Substitutions in a minibinder against an archaeal hydrogenase maturation protease

The target is the hydrogenase maturation protease of a Candidatus Diapherotrites archaeon.

Target sequence: MEASNGKKQVLVFGNPLIENDSIALKVAHFIHKKNGSSFAFEFVNSPEELEKYGKELLIMDAVNGLDRVQVLESLDSIRLAPRITTHDFDLAFNLKLLEKTKRIDKVRIIAIPQEMSVQMAVFSVEKLLKRMKKAK

Starting minibinder sequence: SDELEELLKKALKMASKQEPGPGRTIIFTDEDDIEEFAKLLSEADDFTDEVDNIDLEEDPKNGKFYVYFNDEDQ

Here is the predicted structure of the unmutated complex.
């Protein structure tokens, strides 16, 4: 996954008009303002078009029912159950379809608890991104 | 781990009510206090890798915020 400026790309889902569905956008905004980030954040509305962003996807999304920020690395752990945000059904369906048709190779989802405070989420996501950069 | 111990001491001072937790866990009950501490952690992250040993968790059902200070030897 690679943005036009050579930075790794994070595909961010959310609705800024919905408080519990905007935390990933707020986190992306905070991290972007801290010059020197190795990641570029791209807001995505259309999970049907995810393959245009490459074969290895890094996604950031708010989820219901989690107590802490974590990375979901298996599509089998992505569920169609309604406890995920309203657009997560379409996201999980499209990701599984893209994987089965070999249009993507790898997906990782940075899952942020819907109700987590923004500053807690910012720290937790920054820590995860730092570790992803080192693990290359 | 001297920097980890310093962060632990700051968390103990910033918690509006200190509750005993298992191991090296600090429990905040005030959202403004945990947000301030999380900002300190984000700033410290620019200067030390010791924050990698700190995990944040929220339990919205009881209004508590957990800070886990993990040992590097784990």
């Amino acid at each position: 996954m690679e943005a036009s400026n050579g930075k790794k790309q994070v595909l961010v889902f959310g609705n800024p008009l919905i408080e519990n569905d905007s935390i990933a956008l707020k986190v992306a905004h905070f991290i972007h303002k801290k010059n020197g980030s190795s990641f570029a954040f791209e807001f995505v509305n259309s999970p049907e078009e995810l393959e245009k962003y490459g074969k290895e996807l890094l996604i950031m999304d708010a989820v219901n029912g989690l107590d802490r920020v974590q990375v979901l690395e298996s599509l089998d752990s992505i569920r169609l159950a309604p406890r995920i945000t309203t657009h997560d059904f379409d996201l999980a369906f499209n990701l599984k379809l893209l994987e089965k048709t070999k249009r993507i190779d790898k997906v990782r989802i940075i899952a942020i608890p819907q109700e987590m405070s923004v500053q807690m989420a910012v720290f937790s996501v920054e820590k995860l991104l730092k570790r992803m950069k080192k693990a290359k | 781990s001297d920097e980890l111990e310093e962060l632990l001491k700051k968390a103990l001072k910033m918690a509006s009510k200190q509750e005993p937790g298992p191991g090296r866990t600090i429990i905040f009950t005030d959202e403004d206090d945990i947000e301030e501490f999380a900002k300190l952690l984000s700033e410290a992250d620019d200067f030390t890798d010791e924050v990698d040993n700190i995990d944040l968790e929220e339990d919205p059902k009881n209004g508590k915020f957990y800070v886990y200070f993990n040992d590097e030897d784990q």

All structures and binding effects described here are computed predictions rather than measurements.

The first trial changes binder Glu31 to Gln, Glu35 to Asn and Thr48 to Ser. The predicted result is a large improvement. In the binder's second helix, Glu35 only rests against target Ser117 and Gln119, whereas the shorter, neutral Asn35 hydrogen-bonds to Ser117. Gln31 and Ser48 merely graze the target, so that bond is a plausible contributor, although its effect is not isolated. This variant becomes the current lead.

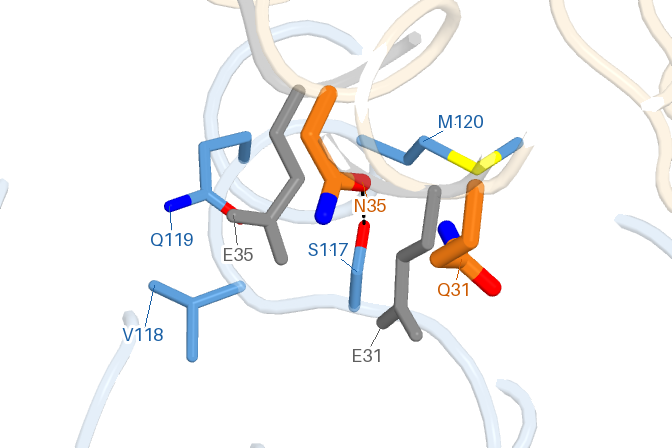
Glu35 to Asn and Glu31 to Gln near target Ser117, Gln119 and Met120, with old side chains gray, new ones orange and target residues blue. Throughout, dashed lines are the polar contacts of just the one model drawn; only those that persist from model to model count as bonds in the text.

The second trial builds Asn35 to Thr, Leu41 to Ser and Glu58 to Asn into the current lead, giving a weaker predicted binder. Binder Thr35 preserves the bond to target Ser117, and Asn58 keeps the backbone pairing with target Asp67. Ser41 still meets target Phe123, but a small polar side chain may be a poorer partner than leucine for an aromatic ring.

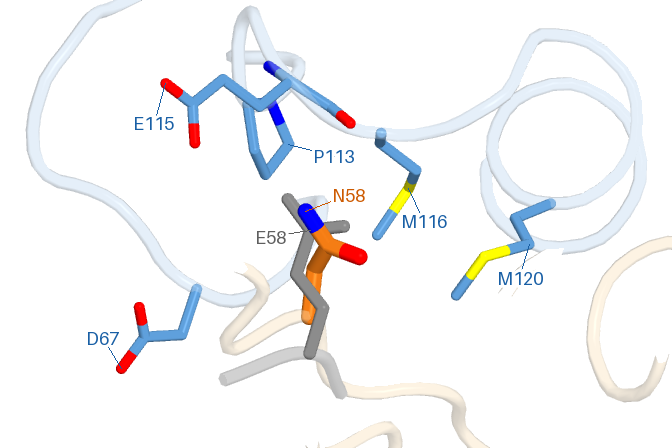
Glu58 to Asn beside target Asp67, Glu115 and Met116.

With Leu41 to Phe, Asp45 to Ser and Asp52 to Lys, modelled binding falls far below that of the current lead. The variant cannot be placed reliably on the target. Both aspartates previously formed salt bridges with target Lys130, so the shift toward positive charge may be unfavorable there, and Phe41 may crowd target Phe123.

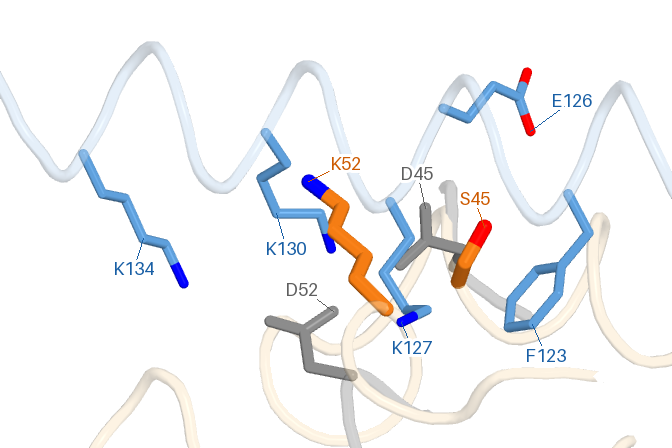
Asp52 to Lys and Asp45 to Ser, superimposed on the earlier pose, near target Glu126, Lys130 and Lys134.

Following Leu41 to Ile, Asp45 to Asn and Val51 to Ile, the target is expected to be bound less well than by the current lead. Both isoleucines maintain contact with target Phe123. In the binder's loop, Asn45 replaces a salt bridge to target Lys130 with hydrogen bonding, while binder Asp52 loses its salt bridges. Weaker charge pairing or altered side-chain shape could be responsible.

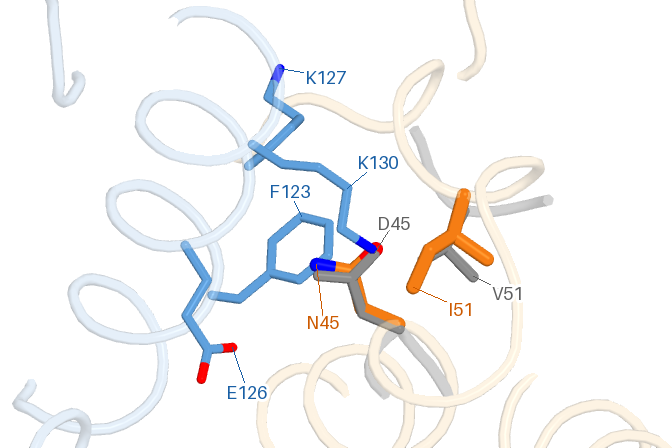
Asp45 to Asn and Val51 to Ile near target Phe123 and Lys130.

The fifth trial sets Asn35 to Tyr, Asp45 to Phe and Asp49 to Gln against the current lead, and the variant is predicted to bind far more weakly. No dependable arrangement of the complex emerges. The substitutions remove acidic partners of target Lys130 and Lys134 and put a bulky ring where a small amide bonded to target Ser117, and either could contribute.

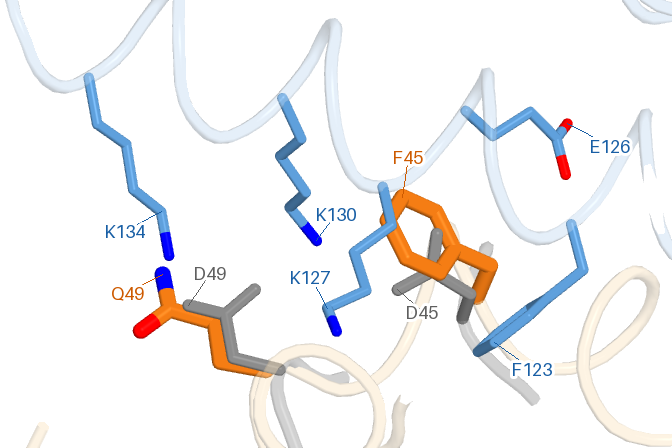
Asp45 to Phe and Asp49 to Gln with target Glu126, Lys130 and Lys134.

For Lys39 to Ser, Asp46 to Glu and Glu58 to Asp, the computed outcome is a large setback. The binder shifts on the target. In its third strand, Asp58 loses the backbone hydrogen bond to target Asp67 and brings a like charge close to that residue, while Glu46 fails to keep the salt bridge to target Lys34. Disruption of the strand pairing is one likely cost.

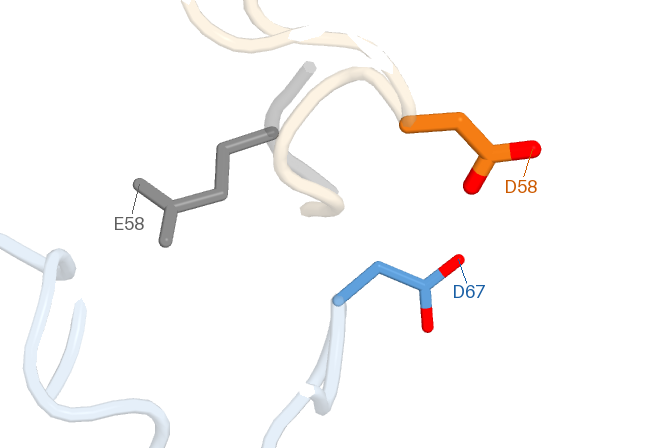
Glu58 to Asp beside target Asp67, with the earlier binder superimposed on the new pose.

The seventh trial introduces Glu19 to Ser, Asn35 to Glu and Glu57 to Gln into the current lead, producing a much weaker predicted binder. Binder position 19 has no stable target contact in either form. Restoring Glu35 removes the hydrogen bond to target Ser117, which supports the reading of the first trial. However, Gln57 also gives up a salt bridge to target Arg68 while gaining a hydrogen bond to Asp67, so the causes cannot be separated.

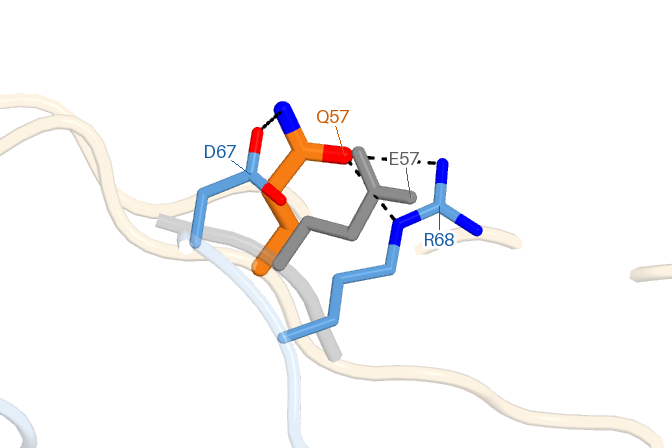
Glu57 to Gln beside target Asp67 and Arg68.

After Asp49 to Phe, Val51 to Glu and Glu57 to Lys, modelled binding drops sharply relative to the current lead. The binder's placement is uncertain, leaving only the earlier contacts as a guide. Glu51 puts a charge where valine lay against target Phe123, Phe49 cannot form salt bridges with the target's lysines, and Lys57 may repel target Arg68.

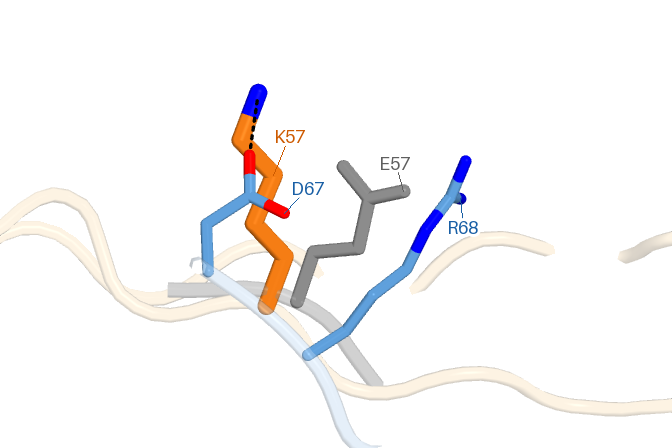
Glu57 to Lys with target Asp67 and Arg68.

Following Ser42 to Thr, Asp52 to Leu and Glu58 to His, the target is expected to be bound better than by the current lead. His58 retains the backbone pairing with target Asp67, lies against target Glu115 and hydrogen-bonds to its backbone. A largely neutral ring may suit this acidic neighborhood better than a carboxylate. Binder Asn53 also gains a hydrogen bond to target Arg131. The improvement comes despite lost hydrogen bonds at binder position 42 and lost salt bridges at 49 and 52. All three substitutions are carried forward, and this variant becomes the current lead.

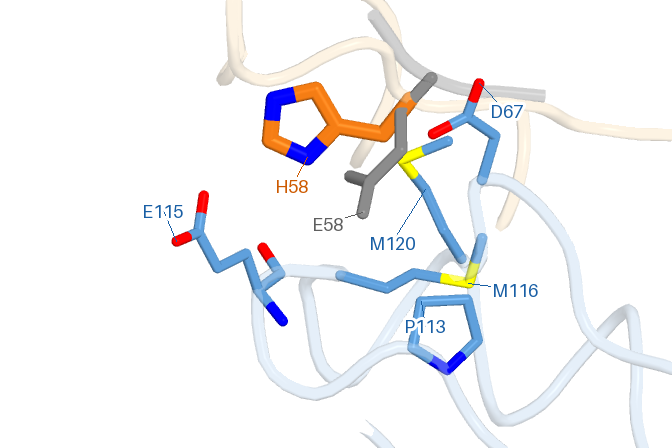
Glu58 to His beside target Asp67, Glu115 and Met116.

The tenth trial compares Asn35 to Gln, Asp49 to Val and Val51 to Ser with the current lead, and the variant is predicted to bind far more weakly. Gln35 carries the same amide as asparagine on a longer chain, yet loses the bond to target Ser117, suggesting that reach matters. In the binder's third helix, Val49 meets target Phe123 and Ser51 makes no lasting contact. Binder Asp45 also loses its salt bridge to target Lys130.

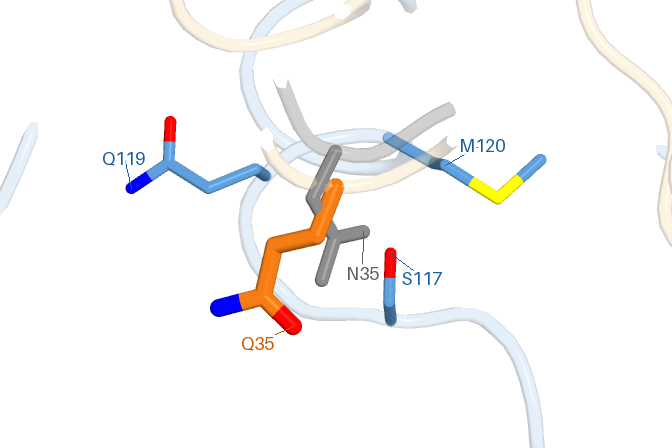
Asn35 to Gln near target Ser117, Gln119 and Met120.

Together, Asp46 to Ala, Val51 to Pro and Tyr68 to His amount to a roughly neutral change in predicted binding. None of the original side chains does more than brush the target, which may explain the tolerance. Pro51 settles against target Lys130, Arg131 and Lys134, and binder Glu57 regains its salt bridge to target Arg68, but binder Asn53 loses its bond to Arg131. The current lead is retained.

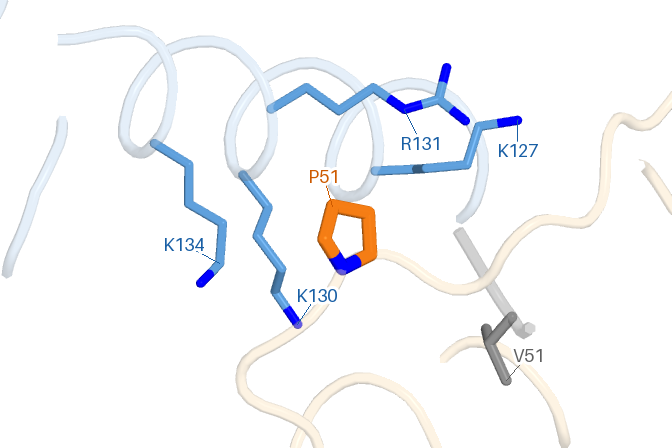
Val51 to Pro near target Lys130, Arg131 and Lys134, with the earlier binder superimposed on the new pose.

The twelfth trial adds Asn35 to Ala, Val51 to Ser and Glu57 to Leu to the current lead, giving a far weaker predicted binder. Ala35 still touches target Gln119 but has no polar side chain to offer target Ser117. Leu57 stays against target Arg68 while losing contact with Asp67, and Ser51 only skims the surface. Loss of polar complementarity at binder positions 35 and 57 is a reasonable interpretation.

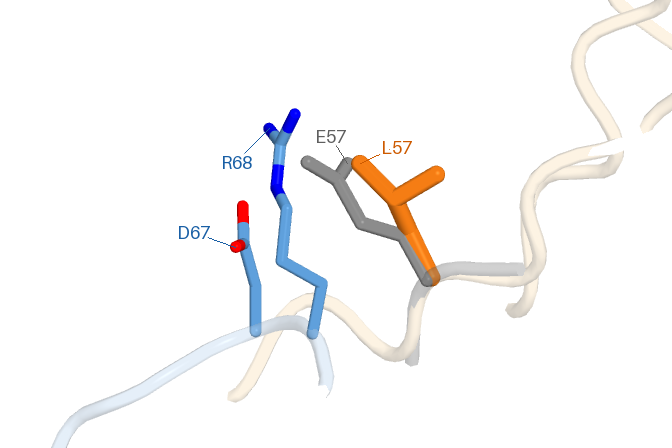
Glu57 to Leu beside target Asp67 and Arg68.

With Ala38 to His, Leu52 to Phe and Phe65 to Tyr, computed binding moves steeply downward from the current lead. No trustworthy pose is obtained. Binder Ala38 and Phe65 previously sat against target Met120, so added bulk and polarity may disturb a close nonpolar fit. Leu52 was only marginally in contact, and the part played by its replacement is unclear.

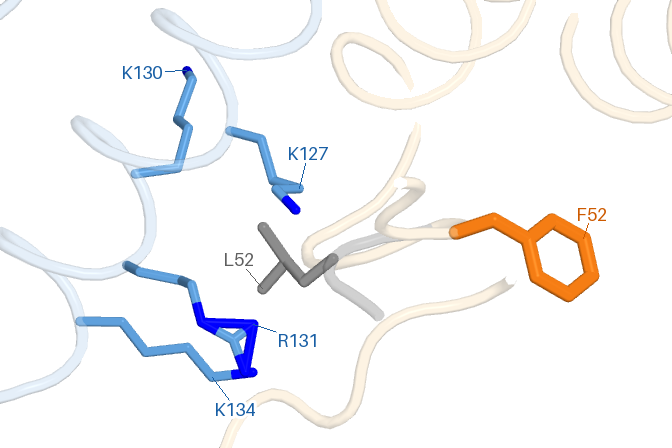
Leu52 to Phe, superimposed on the earlier pose, near target Lys127 and Arg131.

Following Ala38 to Trp, Leu56 to Thr and Glu57 to Arg, the target is expected to be bound much less well than by the current lead. The geometry of the complex is unresolved. Trp38 probably overfills the space beside target Gln119 and Met120, while Thr56 shortens a side chain that spanned target Met120 and Phe123. Arg57 would also bring positive charge toward target Arg68.

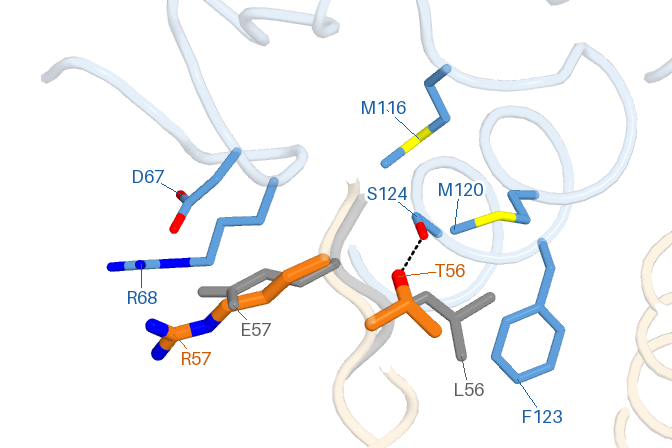
Leu56 to Thr and Glu57 to Arg with target Asp67, Arg68, Met120 and Phe123.

The fifteenth trial sets Leu41 to Met, Asp49 to Ile and Leu56 to Met against the current lead, and predicted binding is far weaker. The contacts do not explain this. Both methionines keep the partners of the leucines, and Ile49 gains contact with target Phe123, Lys127 and Lys130. Flexible methionine may fit less snugly than branched leucine, but that remains conjecture.

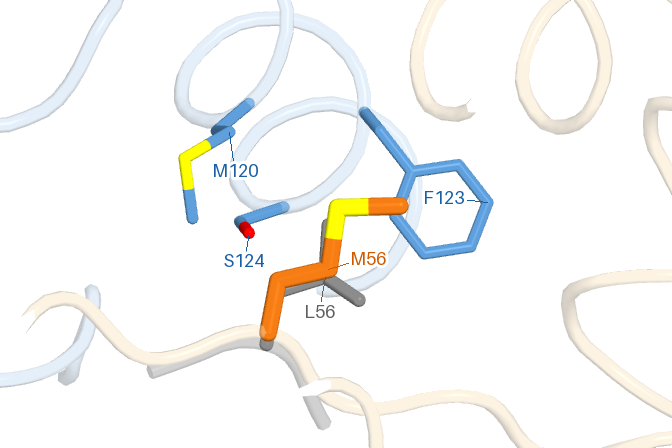
Leu56 to Met near target Met120, Phe123 and Ser124.

For Ile34 to Leu, Ala38 to Leu and Leu41 to His, the prediction is a large setback. The variant finds no well-defined position on the target. These residues line one face of the binder's second helix, which in the current lead covers target Met120 and Phe123. Leu38 may be too large despite being nonpolar, and His41 adds polarity to a hydrophobic contact.

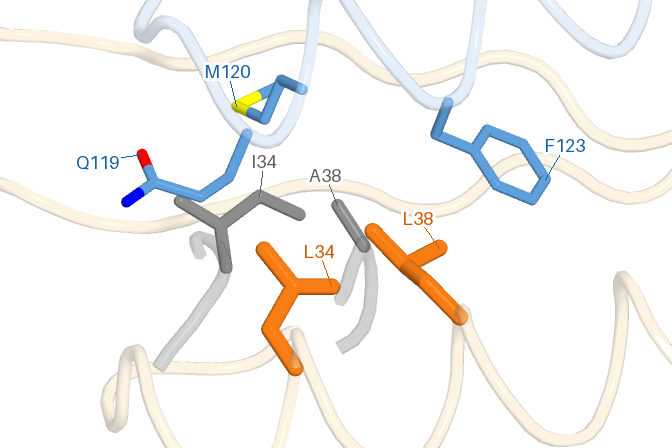
Ala38 to Leu and Ile34 to Leu with target Gln119, Met120 and Phe123.

The seventeenth trial builds Ile34 to Val, Thr42 to Asn and Ile54 to Leu into the current lead, yielding a much weaker predicted binder. Val34 still touches target Met120, and Leu54 keeps its contact with target Phe123 and its backbone bond to target Lys127. Asn42 even adds hydrogen bonds to target Gln119 and the backbone of Phe123. The contacts thus offer no clear cause, although subtly poorer packing is possible.

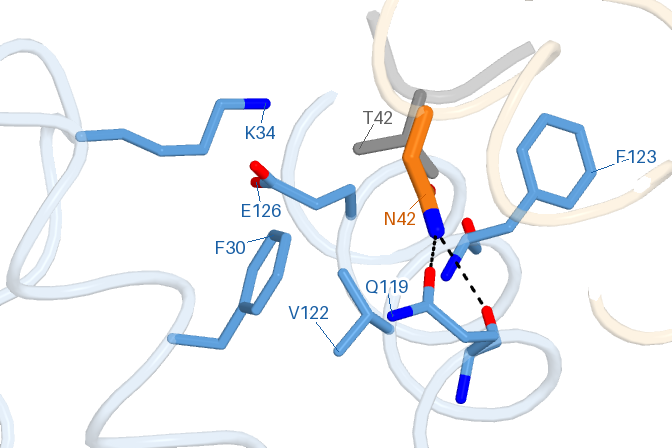
Thr42 to Asn near target Gln119, Val122 and Phe123.

The best design overall comes from the ninth trial and is predicted to bind far better than the starting minibinder. It carries Glu31 to Gln, Glu35 to Asn, Ser42 to Thr, Thr48 to Ser, Asp52 to Leu and Glu58 to His.

Final minibinder sequence: SDELEELLKKALKMASKQEPGPGRTIIFTDQDDINEFAKLLTEADDFSDEVLNIDLEHDPKNGKFYVYFNDEDQ

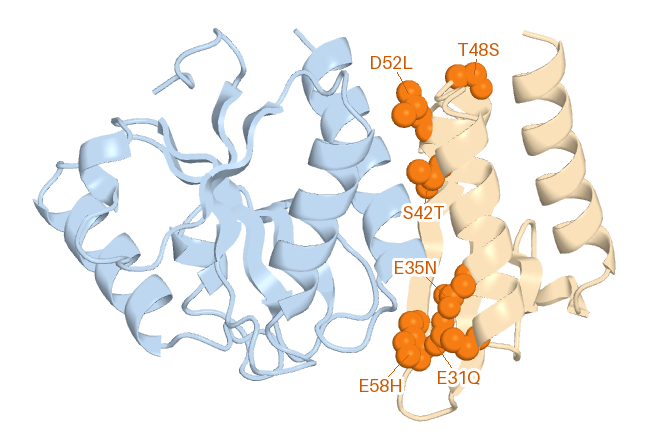
The whole final complex, with the target pale blue, the binder pale orange and side chains that differ from the start as orange spheres.

The predictions favor a binder that covers target Met120 and Phe123 with closely fitted nonpolar side chains: Ile34, Leu41, Ile54, Leu56 and Phe65, with a small Ala38 among them. Around this center, they favor a short hydrogen-bonding residue, Asn35, facing target Ser117, and acidic Asp45 and Asp55 facing target Lys130 and Lys127, respectively. Along the binder's third strand, the preferred arrangement keeps the backbone of Ile54 bonded to target Lys127, Glu57 beside target Arg68, and His58 against target Glu115 with its backbone paired to target Asp67.

The predictions disfavor bulk at binder position 38, loss of the hydrogen bond at 35, removal of the acid at 45 or 57, aspartate at 58, and even conservative reshaping of the nonpolar center. Additional contacts do not by themselves improve modelled binding. Because every trial combines substitutions, these preferences are inferences about individual positions rather than isolated effects.